The target was a DUF2288 domain-containing protein from Halothiobacillus.

Target sequence: MNLPMNPENEPRDTVSTSIACEEPLDRWALFFGQTAPIGWAQIEPFFARGQVIHVGSSLDLVEVAVAVAEDDKSRVADWMASGDFVLLPTDIARHWSSDAADLWGVVVTPWVLIQDRSSNDAPVE

Starting minibinder sequence: NNIEPFMSGKARARRRRRIRRLVRRLIRMTVRTAIRALRSGERSLAEAVKEVTDKVAQLRRKFGPLEGIDELVEELMKELLAAQ

Here is the predicted structure of the unmutated complex.
Amino acid sequence: MNLPMNPENEPRDTVSTSIACEEPLDRWALFFGQTAPIGWAQIEPFFARGQVIHVGSSLDLVEVAVAVAEDDKSRVADWMASGDFVLLPTDIARHWSSDAADLWGVVVTPWVLIQDRSSNDAPVE
Amino acid sequence: NNIEPFMSGKARARRRRRIRRLVRRLIRMTVRTAIRALRSGERSLAEAVKEVTDKVAQLRRKFGPLEGIDELVEELMKELLAAQ
Repeated sequence: MNLPMNPENEPRDTVSTSIACEEPLDRWALFFGQTAPIGWAQIEPFFARGQVIHVGSSLDLVEVAVAVAEDDKSRVADWMASGDFVLLPTDIARHWSSDAADLWGVVVTPWVLIQDRSSNDAPVE
Repeated sequence: NNIEPFMSGKARARRRRRIRRLVRRLIRMTVRTAIRALRSGERSLAEAVKEVTDKVAQLRRKFGPLEGIDELVEELMKELLAAQ
């Protein structure tokens, strides 16, 4: 029972599932495609409804979106504790409304996740 | 790199081709989105180039070097620059 494309069941173990485990990658790719630069005018209505999350500049915004979409409470709790995931504070909102900032956003309904990339270099590998 | 001995060479090659196809698709979508924003007046050329460059850099950080990707980026950047 050797199906090279569909490793079977019980002769095939973790090796077979490693190909199938690319479904989390598909979700990452979906949110990657939905991540875009955004201006305050587009954000403001969501801020008025309390739906904007400030994402810290050190995080990968797409991985945060995936974690929120997957309801990964422990990762979100860790980010909240470090200050990297908070409801957008009014002082920061005021700053963004008056300055040209490099804002990037992604929607994970009902939330709008926004990250300021103005003063950061993205981490390099 | 992280090659496990129990994964066959054929399976490793198939996985890398699948990832490469995904990354190529994401780069094309990124450039098409940038061209659309440029043509609509939503973005300047400089902003569109920055958007593509930043998103390609993110893909390189996540997936590392992939064969043929630099050539694709070069080709699509020419398309973006010509779209104005």

All structures and effects on binding described here were computed, and none was measured.

## Step 1: Phe6 and Lys62

F6Y/K62L was predicted to leave the binder far less able to bind, with no reliable placement on the target. In the binder's second helix, Lys62 had rested against target Trp28 and formed a salt bridge with Glu63, which leucine cannot do. The binder's loop residue Phe6 had no lasting contact, but its replacement may also have mattered.

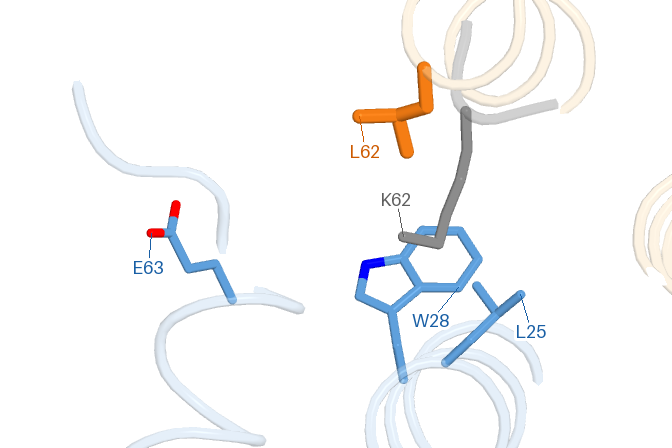
K62L near target Leu25, Trp28 and Glu63, with the old side chain gray, the new one orange and target residues blue. Throughout, dashed lines are the polar contacts of just the one model drawn; the text counts only contacts that most of the models share.

## Step 2: Phe6 and Arg61

Predicted binding after F6L/R61F was far weaker than for the starting design, and the binder's position became uncertain. Its Arg61, in the second helix, had leaned on the target's terminal Glu125. Phenylalanine suits an acidic neighbour less well, though that peripheral contact hardly explains so large a loss.

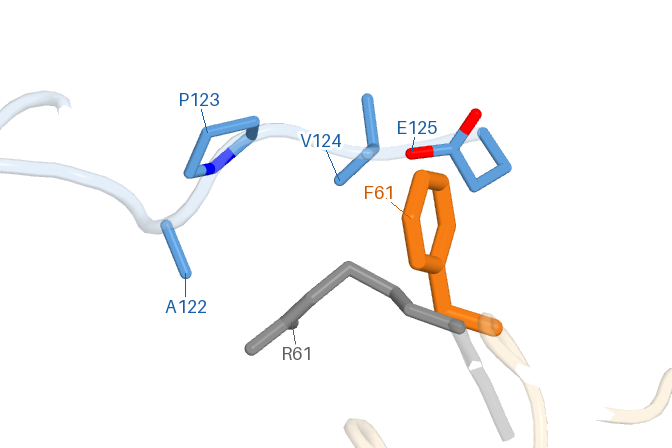
R61F overlaid on the earlier pose, beside target Pro123, Val124 and Glu125.

## Step 3: Arg14 and Phe63

R14A/F63Y performed far worse in the predictions than the best design so far, giving no dependable complex. Binder Arg14 had no regular target partner, whereas Phe63 had nestled against target Leu25 and Trp28. Tyrosine's hydroxyl may have been hard to accommodate on that nonpolar patch.

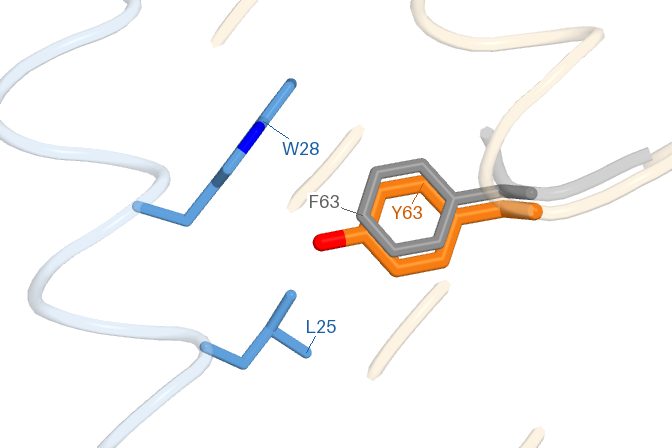
F63Y overlaid on the earlier pose, beside target Leu25 and Trp28.

## Step 4: Thr30 and Lys55

T30V/K55P was expected to make the binder much less able to bind, and no clear arrangement emerged. Binder Thr30 had only grazed target Phe32. Lys55 had lain against the target's Phe32 and Trp104 while hydrogen bonding to the backbone of Phe32 and Thr35. Proline cannot donate those bonds and might also have kinked the second helix.

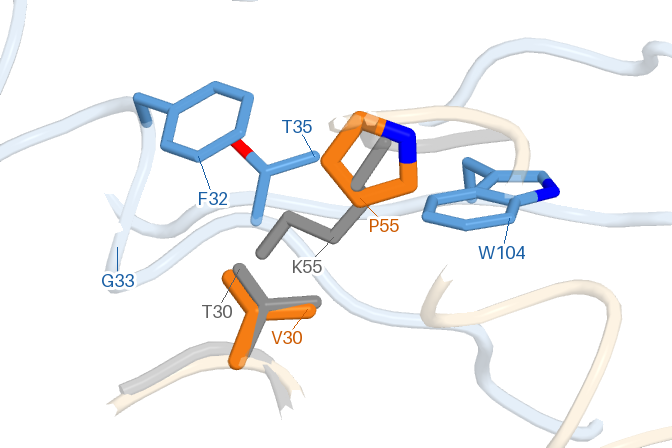
T30V/K55P overlaid on the earlier pose, near target Phe32, Thr35 and Trp104.

## Step 5: Arg15 and Ile19

Computed binding after R15Y/I19W was much weaker, and the binder shifted. In its first helix, Arg15 had brushed target Glu22, and Ile19 had brushed Glu22 and Leu25. Tyr15 found no lasting partner, and Trp19 only skimmed Leu25. These light contacts did not account for the size of the drop.

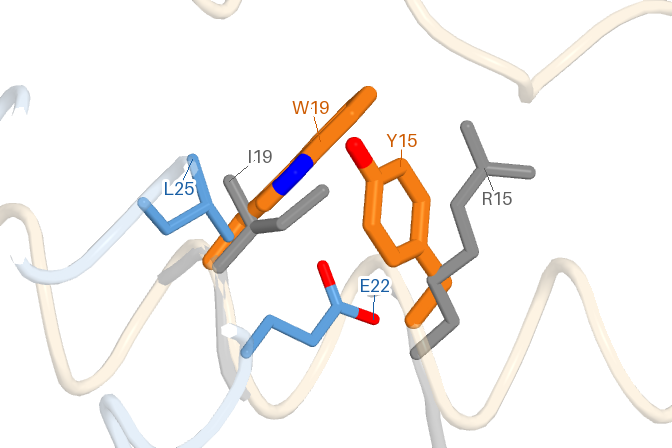
R15Y/I19W near target Glu22 and Leu25, with the old binder overlaid on the new pose.

## Step 6: Lys50 and Lys55

The modelled K50A/K55Y variant fared far worse than the best design so far and could not be placed with confidence. Alanine removed the charge behind binder Lys50's salt bridge to target Asp102. At position 55, a rigid ring replaced the flexible amine-bearing chain that had reached the target backbone. Either could have been responsible.

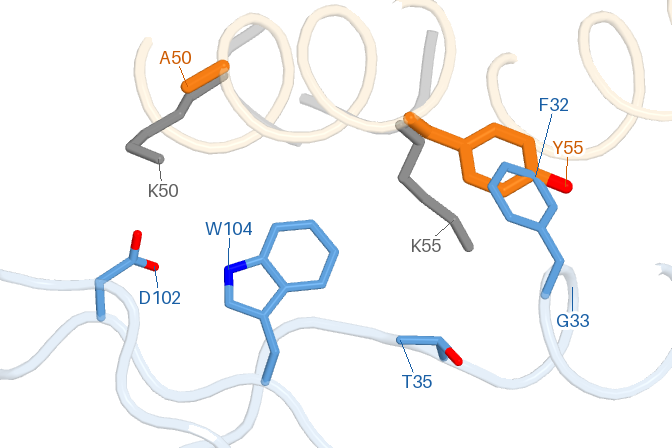
K50A/K55Y overlaid on the earlier pose, near target Phe32, Thr35, Asp102 and Trp104.

## Step 7: Glu51 and Arg61

E51L/R61Y was predicted to leave the binder about as able to bind as before, and was not kept. Binder Glu51 had touched target Pro37 and Trp104, while Leu51 touched only Pro37. The binder moved, Tyr61 did not retain the Glu125 contact, and Gln58 lost its hydrogen bond to target Asp60. Those contacts seemed dispensable, unless leucine compensated for them.

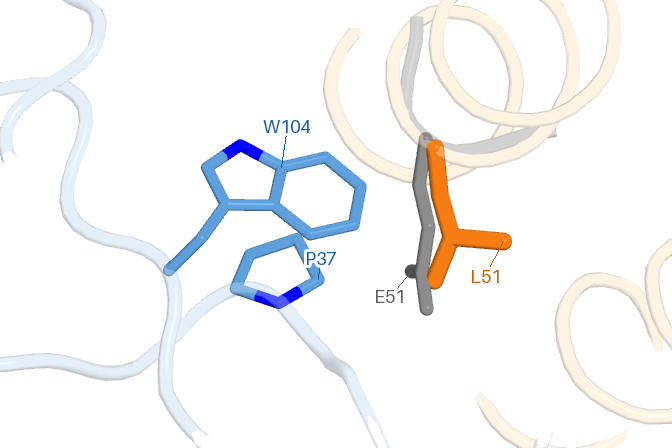
E51L beside target Pro37 and Trp104.

## Step 8: Arg18 and Arg43

Binding after R18H/R43M was computed to be far weaker, with no trustworthy binding geometry. Binder Arg18 had made no persistent contact, but its loop residue Arg43 had hydrogen bonded to the backbone of target Pro37. Methionine's side chain cannot donate that bond, which may have loosened this edge of the interface.

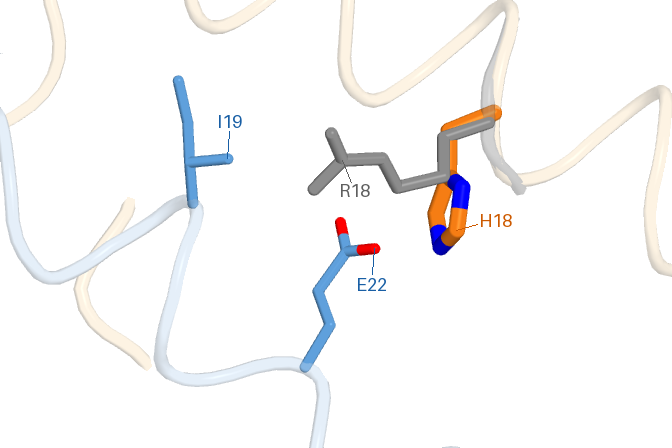
R18H overlaid on the earlier pose, near target Ile19 and Glu22.

## Step 9: Phe6 and Lys62

F6M/K62N was predicted to perform worse than the best design so far. The binder shifted, and its Asn62 still met target Trp28 but lacked the salt bridge to Glu63. Met6 made no lasting contact. Together with step 1, this suggested that the charge at position 62 was useful, although both variants also replaced Phe6.

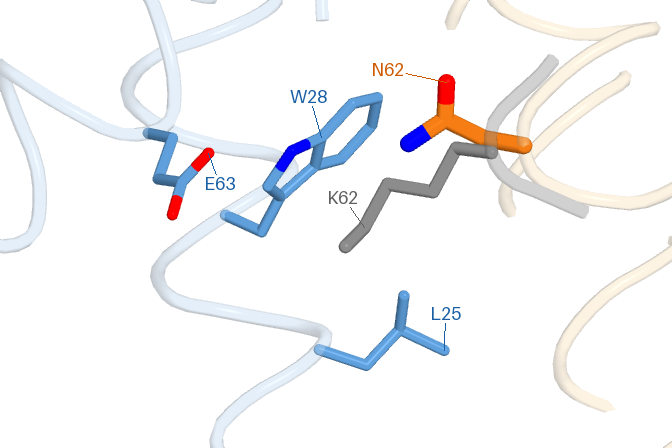
K62N near target Leu25, Trp28 and Glu63.

## Step 10: Lys55 and Leu59

K55R/L59N was expected to leave the binder far less able to bind, and its placement was unresolved. Binder Leu59 had sat against target Trp28 and Phe32, where asparagine's polar amide might have lacked partners. Arginine preserved the charge at position 55, but its broader tip may not have fitted where lysine's did.

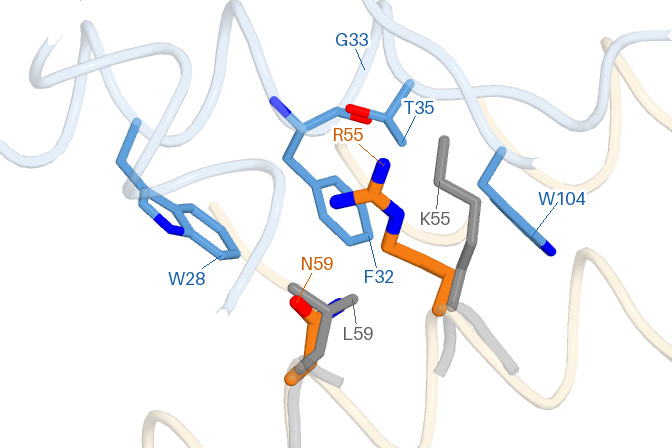
K55R/L59N overlaid on the earlier pose, near target Trp28, Phe32, Thr35 and Trp104.

## Step 11: Met7 and Ala11

Predicted binding after M7V/A11E was about the same, despite a shift in the binder's position. Neither binder site, 7 in a loop or 11 in the first helix, held a target contact before or afterwards, which plausibly explained the tolerance. The starting design remained the best design so far.

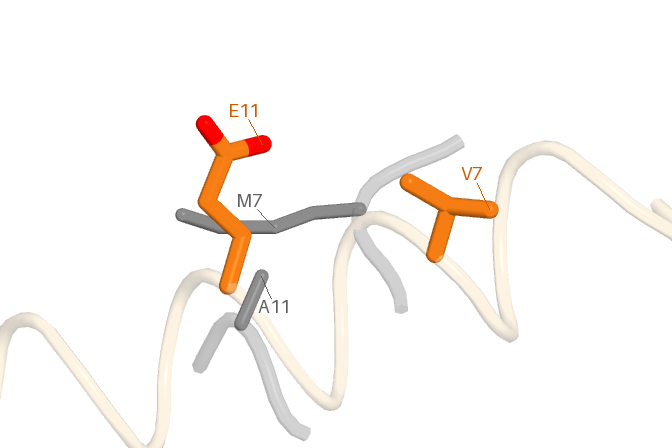
M7V/A11E, with the old binder overlaid on the new pose and no target residue close enough to draw.

## Step 12: Met29 and Glu51

M29E/E51L performed better in the predictions than the best design so far, and both substitutions were carried forward. The binder shifted, and its Leu51 kept the contact with target Pro37 but not Trp104. A nonpolar side chain may suit the proline ring, yet E51L had brought no net gain in step 7. Position 29, in the binder's first helix, had no regular target contact before or after, so the source of the improvement was unclear.

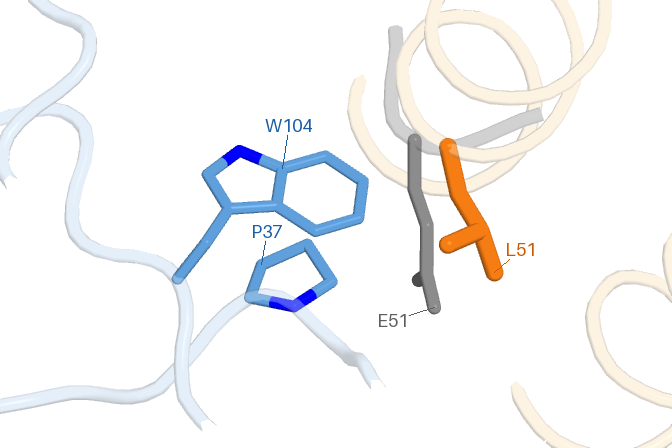
E51L next to target Pro37 and Trp104.

## Step 13: Leu51 and Gln58

L51I/Q58H was predicted to leave the binder better able to bind, and became the best design so far. Binder Ile51 retained the contact with target Pro37. In the preceding design, Gln58 had touched only target Phe32, whereas His58 lay against Trp28, Phe32, Asp60 and Val62 and hydrogen bonded to Asp60. A ring that both packs and hydrogen bonds probably suited this mixed surface, though it was not tested alone.

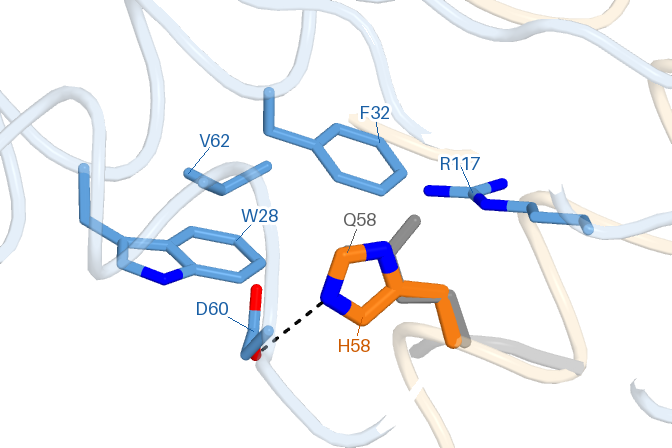
Q58H among target Trp28, Phe32, Asp60, Val62 and Arg117.

## Step 14: Leu26 and Leu59

Modelled binding after L26V/L59W was far weaker than for the step 13 design, with no convincing complex. From the binder's first helix, Leu26 had covered target Ala29 and Phe32. Valine may have been too short for this, while tryptophan at position 59 may have crowded the target's Trp28 and Phe32.

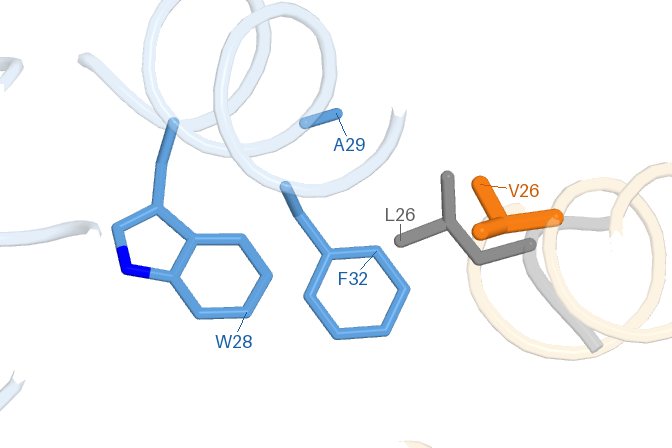
L26V overlaid on the earlier pose, beside target Trp28, Ala29 and Phe32.

## Step 15: Ile19 and Leu26

I19S/L26R was computed to perform far worse than the best design so far, leaving the binder's location in doubt. Its Ile19 had only grazed target Leu25. The likelier problem was Arg26, which introduced a charge where leucine had met the target's nonpolar Ala29 and Phe32.

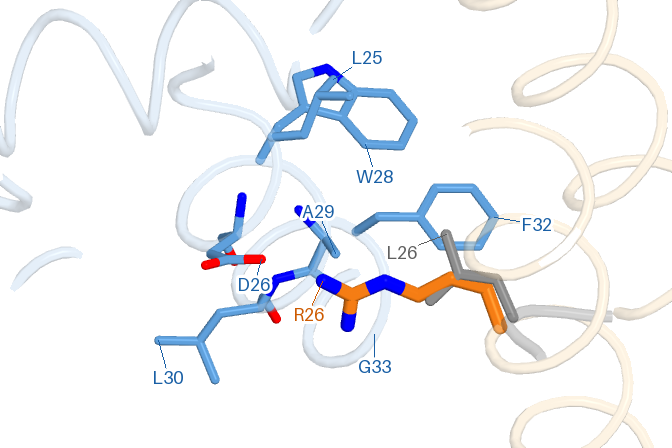
L26R overlaid on the earlier pose, near target Leu25, Trp28, Ala29 and Phe32.

## Step 16: Lys50 and Leu59

K50Y/L59A was expected to leave the binder roughly as able to bind, and was not kept. Binder Tyr50 traded the Asp102 salt bridge for packing and hydrogen bonds with target Asp102 and Trp104. Ala59 lost target Trp28 and merely skimmed Phe32.

Elsewhere, binder Leu26 reached target Trp28 as His58 left it, and Lys55 gave up Trp104 but gained a hydrogen bond to the Gly33 backbone. Binder Asp54 exchanged its like-charge approach to target Asp102 for a salt bridge with Arg117. Gains and losses may have cancelled.

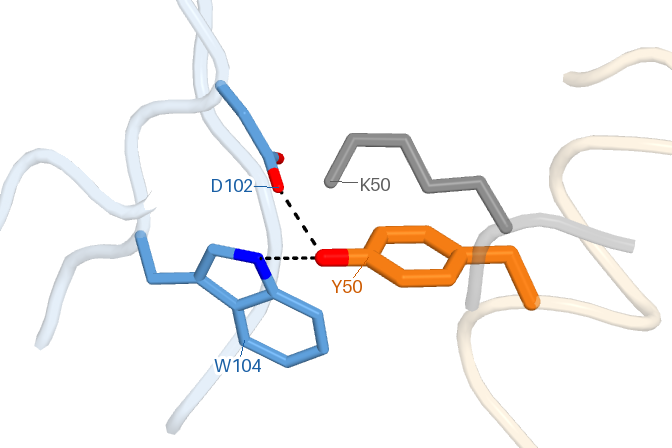
K50Y beside target Asp102 and Trp104.

## Step 17: Leu26 and Arg43

Predicted binding after L26F/R43Y was much weaker. Binder Phe26 still met target Ala29 and Phe32, but Tyr43 only brushed Pro37, losing arginine's packing and backbone hydrogen bond. That loss was the visible explanation, consistent with step 8, although the bulkier ring at position 26 may have contributed.

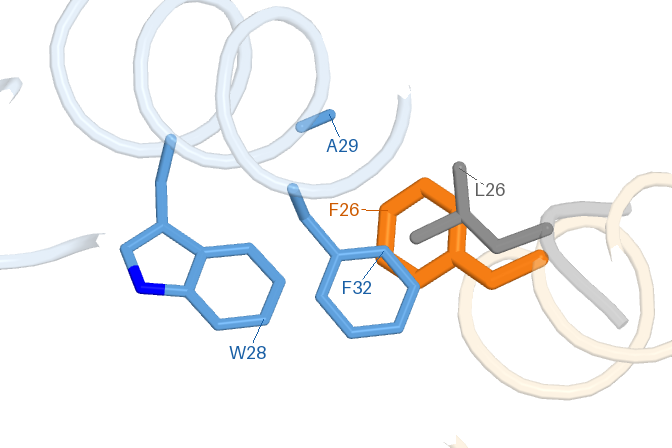
L26F beside target Trp28, Ala29 and Phe32.

## What the predictions favored

The best design overall came from step 13 and differed from the start by M29E/E51I/Q58H. It was predicted to bind far better than the starting design, through a confidently modelled interface.

Final sequence: NNIEPFMSGKARARRRRRIRRLVRRLIRETVRTAIRALRSGERSLAEAVKIVTDKVAHLRRKFGPLEGIDELVEELMKELLAAQ

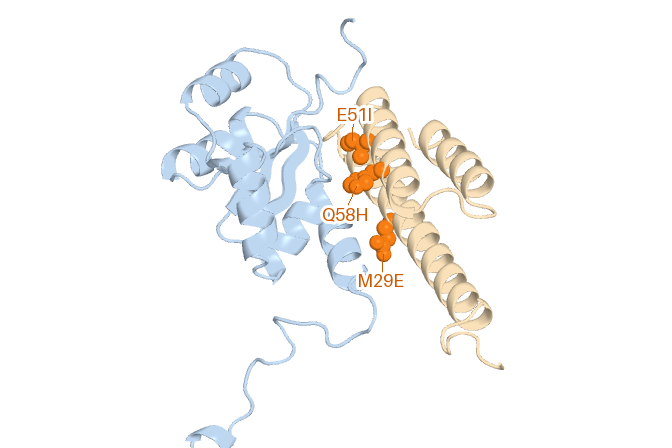
The final complex, with the target pale blue, the binder pale orange and the side chains that differ from the start shown as orange spheres.

Because substitutions came in pairs, each positional preference remained an inference. The predictions favored nonpolar side chains over the target's helical patch of Leu25, Trp28, Ala29 and Phe32, supplied by binder Leu22, Leu26, Leu59 and Phe63. Variants with smaller, bulkier or charged residues at 26, or tyrosine at 63, fared poorly. So did those with asparagine or tryptophan at 59, although alanine was tolerated alongside Tyr50.

Around that patch, the predictions favored histidine at binder position 58, between the target's aromatic rings and Asp60, and an aliphatic residue at 51 against Pro37. They also favored keeping binder Lys55 and Arg43 as hydrogen bond donors to the target backbone, Lys62 opposite target Glu63, and lysine or possibly tyrosine at 50 opposite Asp102. The changes to avoid at these polar contacts were any that removed the donor at 43 or the charge at 62, or replaced Lys55, even with arginine.